# Fitting a helical minibinder to the strands and loops of LptC

A binder that covers exposed hydrophobic side chains must also accommodate the charges around them. This was the problem posed by LptC, an LPS export ABC transporter protein from Marinoscillum, whose strands and loops set nonpolar patches beside lysines and glutamates. All structures and outcomes described here were computed rather than measured.

Target sequence: MKKLLICGLVLIGLGCAENEQSVRALDAYFKLDSLLDAEVAYLTSKQAKLNKQVIMDGQEESQRFRPDSSQWSDEFVIIRDFSLNKPHYVGAYKKTERNGNTLLELNESIDAPVKSFELMYENGSLQQIQATYFEDKTIYQHKRDLTLTFEDNRLKAYTIKGFQKMVLKDTITYSISGKVSINE

Starting binder, 65 residues: MSKKEKKEEKEKRDMERLIELLKKLDKIKKRKIEEKGTNSLLLLLELVQYWLKELKKLQKEMKKD

Modelled complex:
């Protein structure tokens, strides 16, 4: 009689219960890059307008234009820094769900720049994403707070507020915001 | 060479690297402003992001030593 023993292979799947609120590396992280890729395609196809404002150390500049595909991509480069879908972030974030919101928080023992990432829903529709990026290194400090606002399941506005402190230089503070309009 | 002397020598090299990087970044800023003929906030924001990228590279090199 053979010992087929190997039915124990199924027990490997039970190990996932040990990660109570842990996010599965490839499936559980919110796919920010995929969302932004879809928005580049959509906003380009609609010939959407962007009203962009930059405030830096108290000075303000605004620009209104209709970005092409590559310009929409360029606008989103700074937002992609908040992506959690990097291999070395596997298991780094604790997921909490409450009242339709999803909060991803960096475990205190792990040093990574995205500290928190929150998805806010209303009646099942994504309304807002808020995220915090912070690096505190020997020769620089860098912080960014991201807000993405959605309307009808499409990106409507973004805001990035932050500061950069380099050794031997004054702190630079900035705010970048963009508002999207279609058929204006 | 003592531990103290090795640490001081490394700190000196790291400071020299940092100073040289800051000089390079100031030179690039000056050149970009001259090329554009303006000092717009959009240009400055681009330069700030570039500076951060270069500082991240230096920070990594400093940790390897």
């Amino acid at each position: 009689m053979k010992k087929l023993l190997i039915c124990g292979l199924v027990l490997i799947g039970l190990g996932c219960a040990e990660n109570e609120q842990s996010v599965r590396a490839l499936d559980a992280y919110f796919k920010l890059d995929s969302l932004l890729d879809a928005e580049v395609a959509y906003l380009t196809s609609k010939q959407a307008k962007l009203n962009k404002q930059v405030i830096m150390d108290g000075q303000e500049e605004s620009q209104r234009f209709r970005p092409d595909s590559s310009q929409w991509s360029d606008e989103f480069v700074i937002i992609r820094d908040f992506s959690l879908n990097k291999p070395h972030y596997v298991g780094a974030y604790k997921k909490t769900e409450r009242n339709g919101n999803t909060l991803l928080e960096l475990n205190e023992s792990i040093d990574a720049p995205v500290k928190s990432f929150e998805l806010m829903y209303e009646n099942g529709s994504l309304q807002q994403i808020q995220a915090t990026y912070f690096e505190d290194k020997t020769i620089y400090q860098h912080k960014r707070d991201l807000t993405l606002t959605f309307e009808d399941n499409r990106l409507k506005a973004y805001t990035i507020k932050g500061f950069q402190k380099m050794v031997l230089k004054d702190t630079i503070t900035y705010s970048i915001s963009g508002k999207v309009s279609i058929n204006e | 060479m003592s531990k103290k002397e090795k640490k001081e020598e490394k700190e000196k090299r790291d400071m020299e690297r940092l100073i040289e990087l800051l000089k390079k970044l100031d030179k690039i800023k000056k050149r970009k402003i001259e090329e554009k003929g303006t000092n717009s906030l959009l240009l400055l924001l681009e330069l700030v992001q570039y500076w951060l990228k270069e500082l991240k590279k230096l920070q990594k090199e400093m940790k390897k030593d």

The binder's second helix lay across the target's strands, while its first helix met the loops bearing target Ile139 and Val167 to Lys169. Each round modified the best design so far and was compared with it.

## Round 1: glutamine 49 to arginine

Binder Gln49, in the second helix, grazed target Ile78 and Arg144. With arginine, predicted binding ended up about as before. Arg49 only brushed target Asp74 and Ile78, and was not kept.

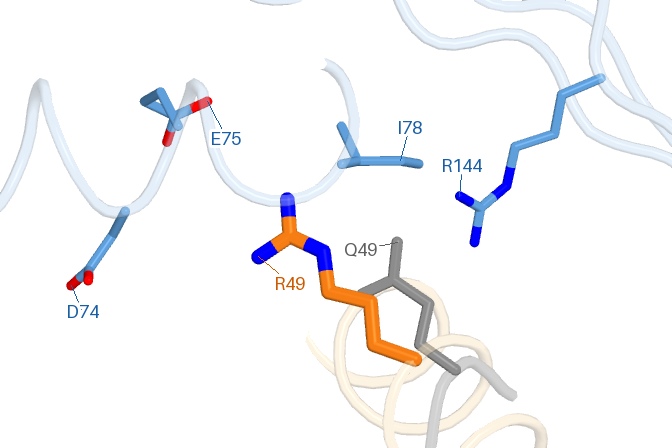
Glutamine 49 (gray) to arginine (orange), with target Asp74, Glu75, Ile78 and Arg144 (blue). Here and below, any dashes link polar atoms that lie close in one sampled model; a bond that most other predictions lack is treated as absent in the text.

## Round 2: glutamine 49 to isoleucine

Isoleucine next replaced the same glutamine. The modelled complex held about as well as before. Ile49 likewise scarcely reached target Ile78 and Arg144, suggesting a peripheral position, and glutamine stayed.

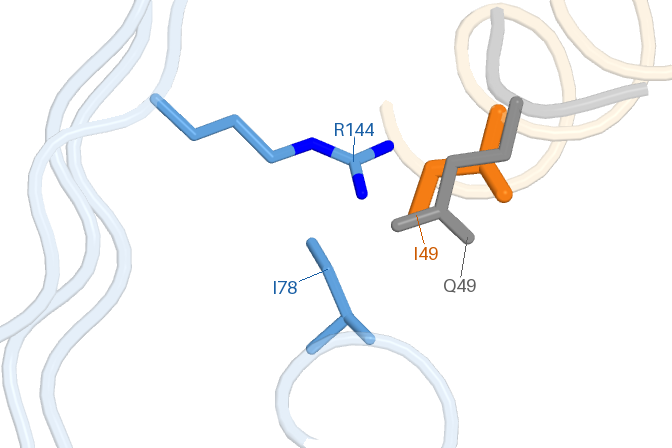
Glutamine 49 to isoleucine, with target Ile78 and Arg144.

## Round 3: leucine 42 to aspartate

Binder Leu42, in the second helix, rested against target strand residues Lys52 and Val54. The predicted outcome for aspartate was a wash. A salt bridge to target Lys52 apparently offset the lost packing, but the substitution was not adopted.

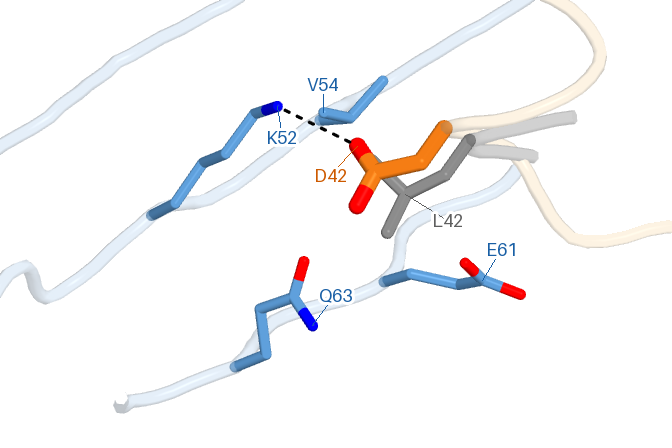
Leucine 42 to aspartate, with target Lys52, Val54, Glu61 and Gln63.

## Round 4: leucine 58 to phenylalanine, methionine 62 to isoleucine

Both binder residues, late in the second helix, touched target Ile139. In the model, the pair left binding no better or worse and was set aside. Phe58 kept that contact while Ile62 had no stable partner, suggesting that the methionine was dispensable.

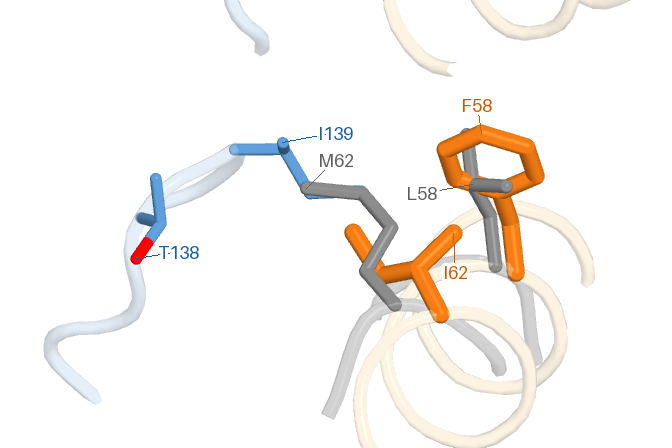
Leucine 58 to phenylalanine and methionine 62 to isoleucine, with target Thr138 and Ile139.

## Round 5: leucine 55 to arginine

Binder Leu55 nestled among target Ile139, Tyr140 and Met166. Arginine greatly reduced predicted engagement and was rejected. The variant could not be placed reliably, so its contacts were unknown, but a long, charged side chain probably suited this nonpolar patch poorly.

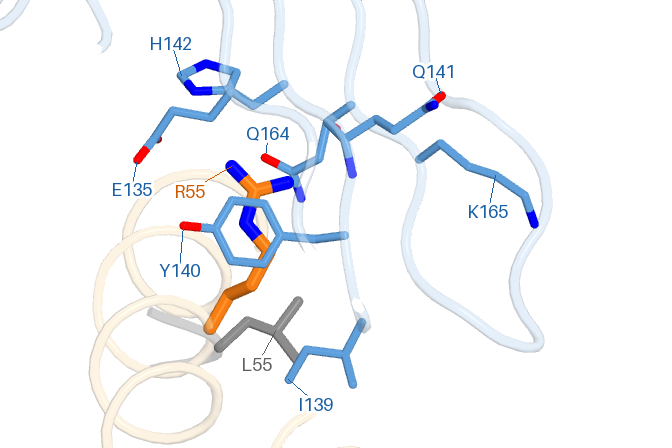
Leucine 55 to arginine, laid onto the earlier design's pose, with target residues including Ile139, Tyr140, His142 and Gln164.

## Round 6: leucine 52 to isoleucine, glutamine 59 to aspartate

Binder Leu52 contacted target Tyr140, His142 and Gln164, while binder Gln59 lay along a target loop, hydrogen bonding to the backbone of Thr138 and Ile139. The variant was predicted to bind about as well, and was not kept. Ile52 preserved leucine's contacts, whereas Asp59 lost the hydrogen bonds. The contacts did not explain why this cost so little.

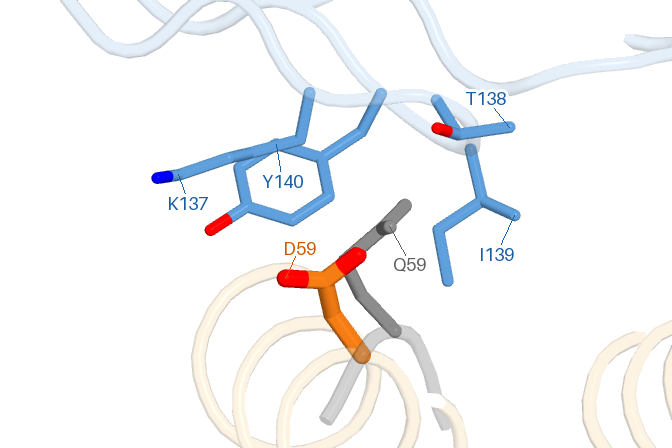
Glutamine 59 to aspartate, with target Lys137, Thr138, Ile139 and Tyr140.

## Round 7: leucine 42 to phenylalanine

Binder Leu42 still lay against target Lys52 and Val54. With phenylalanine, the modelled complex strengthened, and the substitution was carried forward. The ring kept both partners and added target Glu61, Ser62 and Gln63, probably helping by covering more strand surface.

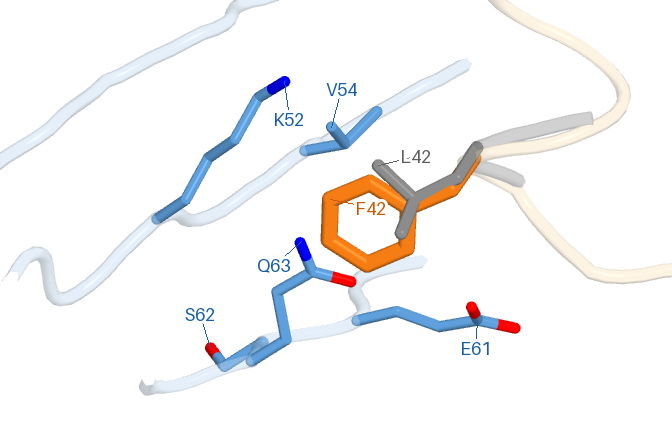
Leucine 42 to phenylalanine, with target Lys52, Val54, Glu61, Ser62 and Gln63.

## Round 8: leucine 18 to alanine

Binder Leu18, in the first helix, spanned target Ile139 and Val167. Alanine brought no clear predicted gain or loss, so leucine stayed. Ala18 reached only target Ile139, but binder Met15 and Leu22 picked up target Val167, perhaps compensating.

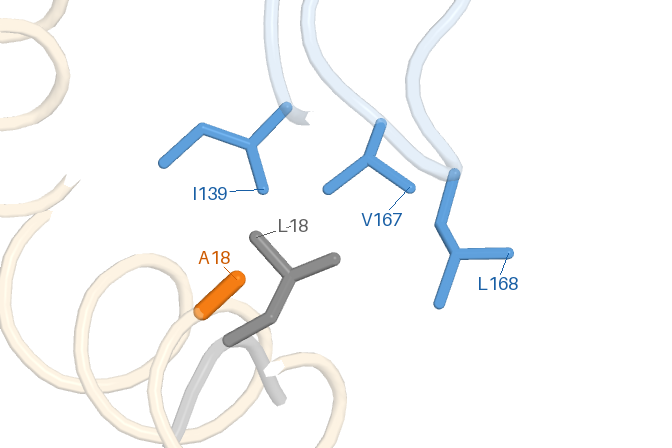
Leucine 18 to alanine, with target Ile139, Val167 and Leu168.

## Round 9: phenylalanine 42 to glutamate

Binder Phe42 covered target Lys52, Val54 and Glu61 to Gln63. In the model, glutamate appeared to worsen binding, so phenylalanine remained. Glu42 formed a salt bridge with target Lys52, which probably could not repay the lost packing and the like charge of nearby target Glu75.

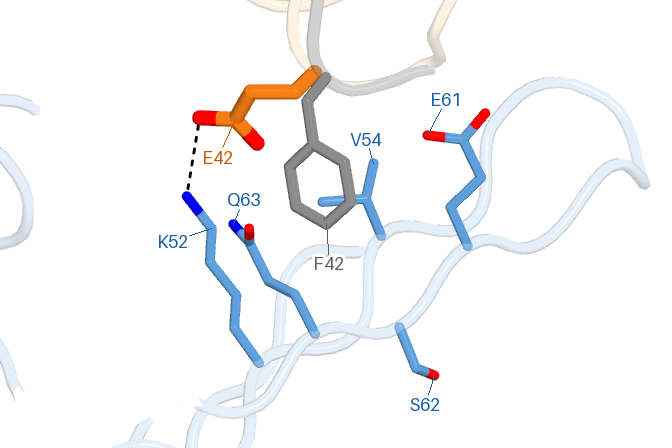
Phenylalanine 42 to glutamate, with target Lys52, Val54, Glu61, Ser62 and Gln63.

## Round 10: lysine 63 to glutamate

Lys63, near the binder's C terminus, had no consistent target contact. Glutamate improved predicted engagement and joined the best design so far. Glu63 only grazed target Lys137, so direct contacts explained little, although longer-range charge attraction may have helped.

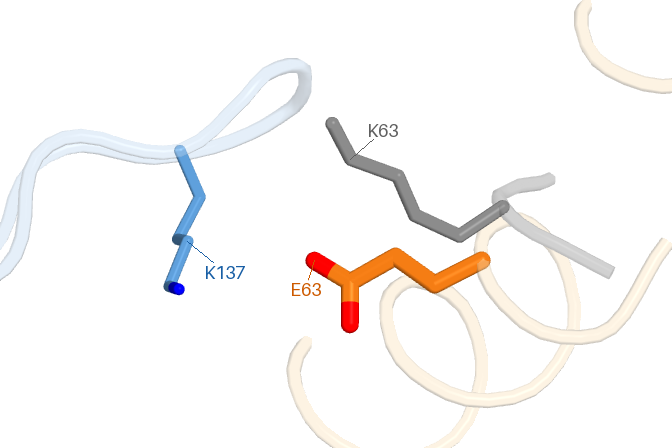
Lysine 63 to glutamate, with target Lys137.

## Round 11: leucine 18 to glutamate

Binder Leu18 still touched target Ile139 and Val167. With glutamate, predicted binding ended up worse, and leucine was retained. Glu18 contacted only target Ile139. Since alanine had lost the same contact harmlessly, the likelier cause was a charge beside nonpolar loop residues.

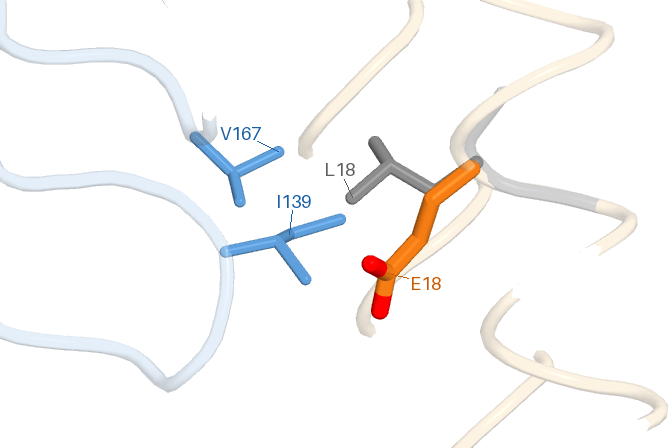
Leucine 18 to glutamate, with target Ile139 and Val167.

## Round 12: leucine 41 to phenylalanine

Binder Leu41 sat against target Val54 and Gln59 to Glu61, with a backbone hydrogen bond to that glutamate. Phenylalanine weakened the computed complex and was dropped. Phe41 kept these interactions and added target Met56, so the contacts left the decline unexplained.

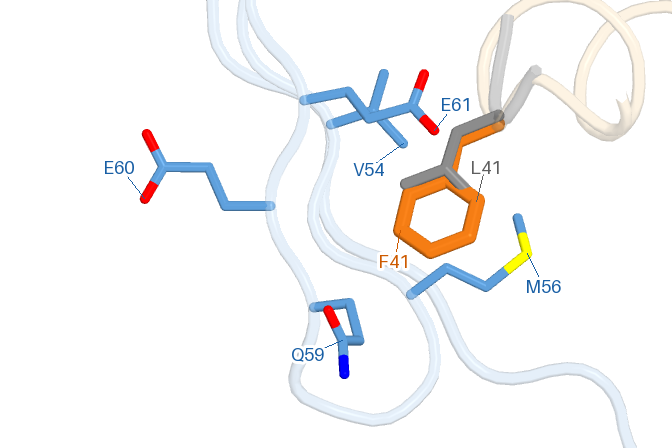
Leucine 41 to phenylalanine, with target Val54, Met56, Gln59, Glu60 and Glu61.

## Round 13: phenylalanine 42 to serine, glutamine 59 to leucine

Binder Phe42 covered the strands around target Val54, and binder Gln59 hydrogen bonded to target Thr138 and Ile139. The predicted outcome was a loss, and neither substitution was kept. Ser42 merely brushed target Glu61, and Leu59 lacked the hydrogen bonds. Earlier rounds pointed to the missing ring, although this pair did not separate the effects.

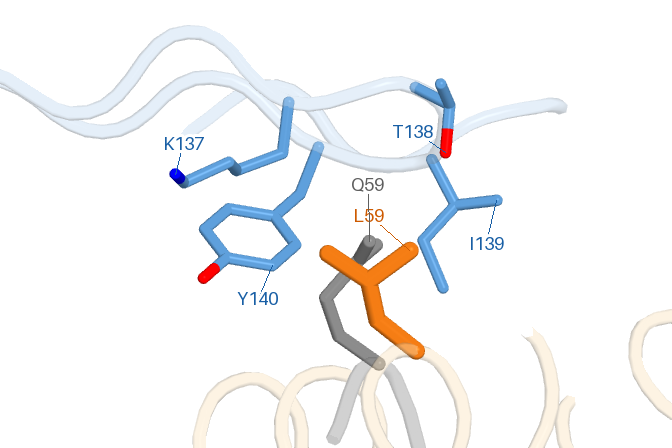
Glutamine 59 to leucine, with target Lys137, Thr138, Ile139 and Tyr140.

## Round 14: glutamine 49 to methionine

Binder Gln49 now skimmed target Ile78 and Ile176. Methionine left modelled binding essentially unchanged and was not adopted. Met49 did settle against target Ile78 and Tyr174, but contact at this edge apparently mattered little.

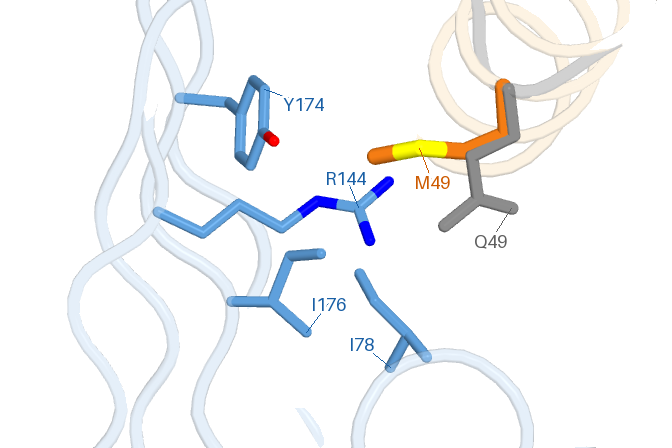
Glutamine 49 to methionine, with target Ile78, Arg144, Tyr174 and Ile176.

## Round 15: leucine 22 to tyrosine

Binder Leu22, in the first helix, leaned on target Leu168. Predicted engagement improved with tyrosine, which was carried forward. Tyr22 lay against target Val167 and Lys169 and hydrogen bonded to the valine's backbone. Together these probably outweighed the loss of the salt bridge from binder Asp26 to target Lys169.

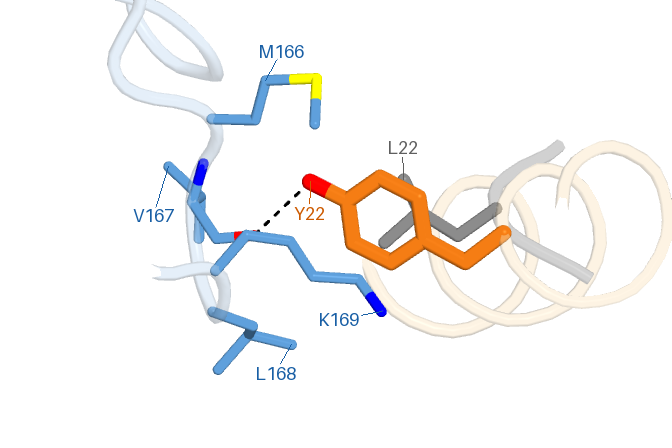
Leucine 22 to tyrosine, with target Met166, Val167, Leu168 and Lys169.

## Round 16: tryptophan 51 to glutamate, leucine 55 to valine

Binder Trp51 contacted target Met166 and Ile172, while binder Leu55 met target Ile139 and Met166. The variant was predicted to bind better, and both substitutions were kept. Glu51 hardly reached target Met166, whereas Val55 retained leucine's partners and added target Tyr140. Binder Met15 and Ile19 gained contacts on the target loop bearing Leu168. Reduced bulk may have let the first helix settle closer, but neither substitution could be credited alone.

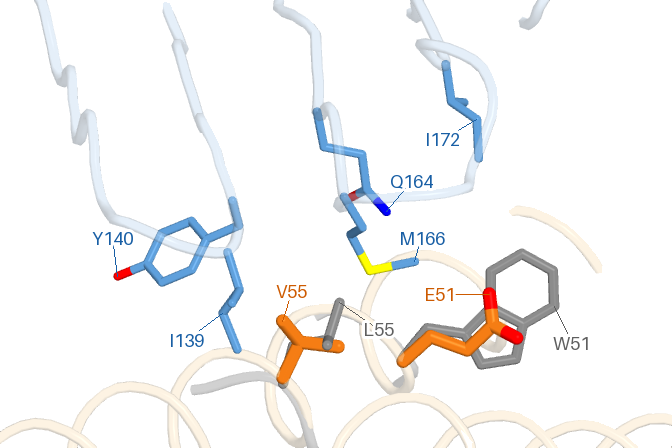
Tryptophan 51 to glutamate and leucine 55 to valine, with target Ile139, Tyr140, Gln164, Met166 and Ile172.

## The design with Tyr22, Phe42, Glu51, Val55 and Glu63

The round 16 variant was the best overall, with far better predicted binding than the start.

Final sequence: MSKKEKKEEKEKRDMERLIELYKKLDKIKKRKIEEKGTNSLFLLLELVQYELKEVKKLQKEMEKD

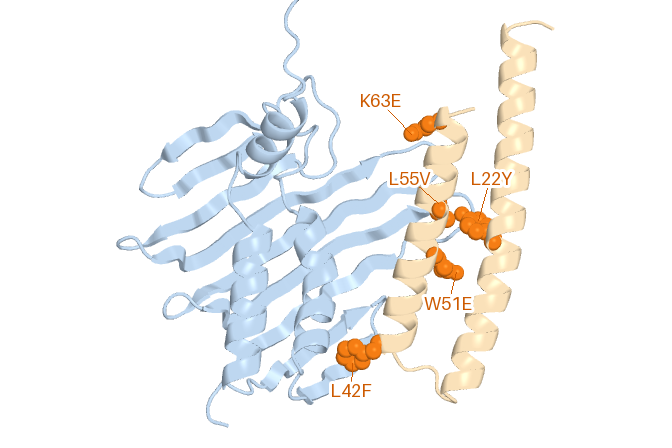
The final complex, with the target pale blue, the binder pale orange and side chains that differ from the start as orange spheres.

## What this target wants from a binder

The predictions favored a largely nonpolar face on the second helix. Binder Leu41, Phe42, Leu45 and Val48 covered the target's strands, while Leu52, Val55 and Leu58 gathered around target Ile139, Tyr140 and Met166. An aromatic ring did best at position 42, leucine did better than a ring at 41, and aliphatic side chains suited 55, where valine was tested only alongside Glu51.

At the loops, the predictions favored tyrosine at binder position 22, offering both packing and a hydrogen bond, a nonpolar residue at 18, and glutamate over lysine at 63. Binder Lys56 paired with target Glu135 but was never varied. Position 49 tolerated every replacement tried, and the hydrogen bonds of binder Gln59 appeared dispensable in one paired variant.

The changes to avoid, according to the predictions, were arginine at binder position 55 above all, glutamate at 18, phenylalanine at 41 and removal of the ring at 42.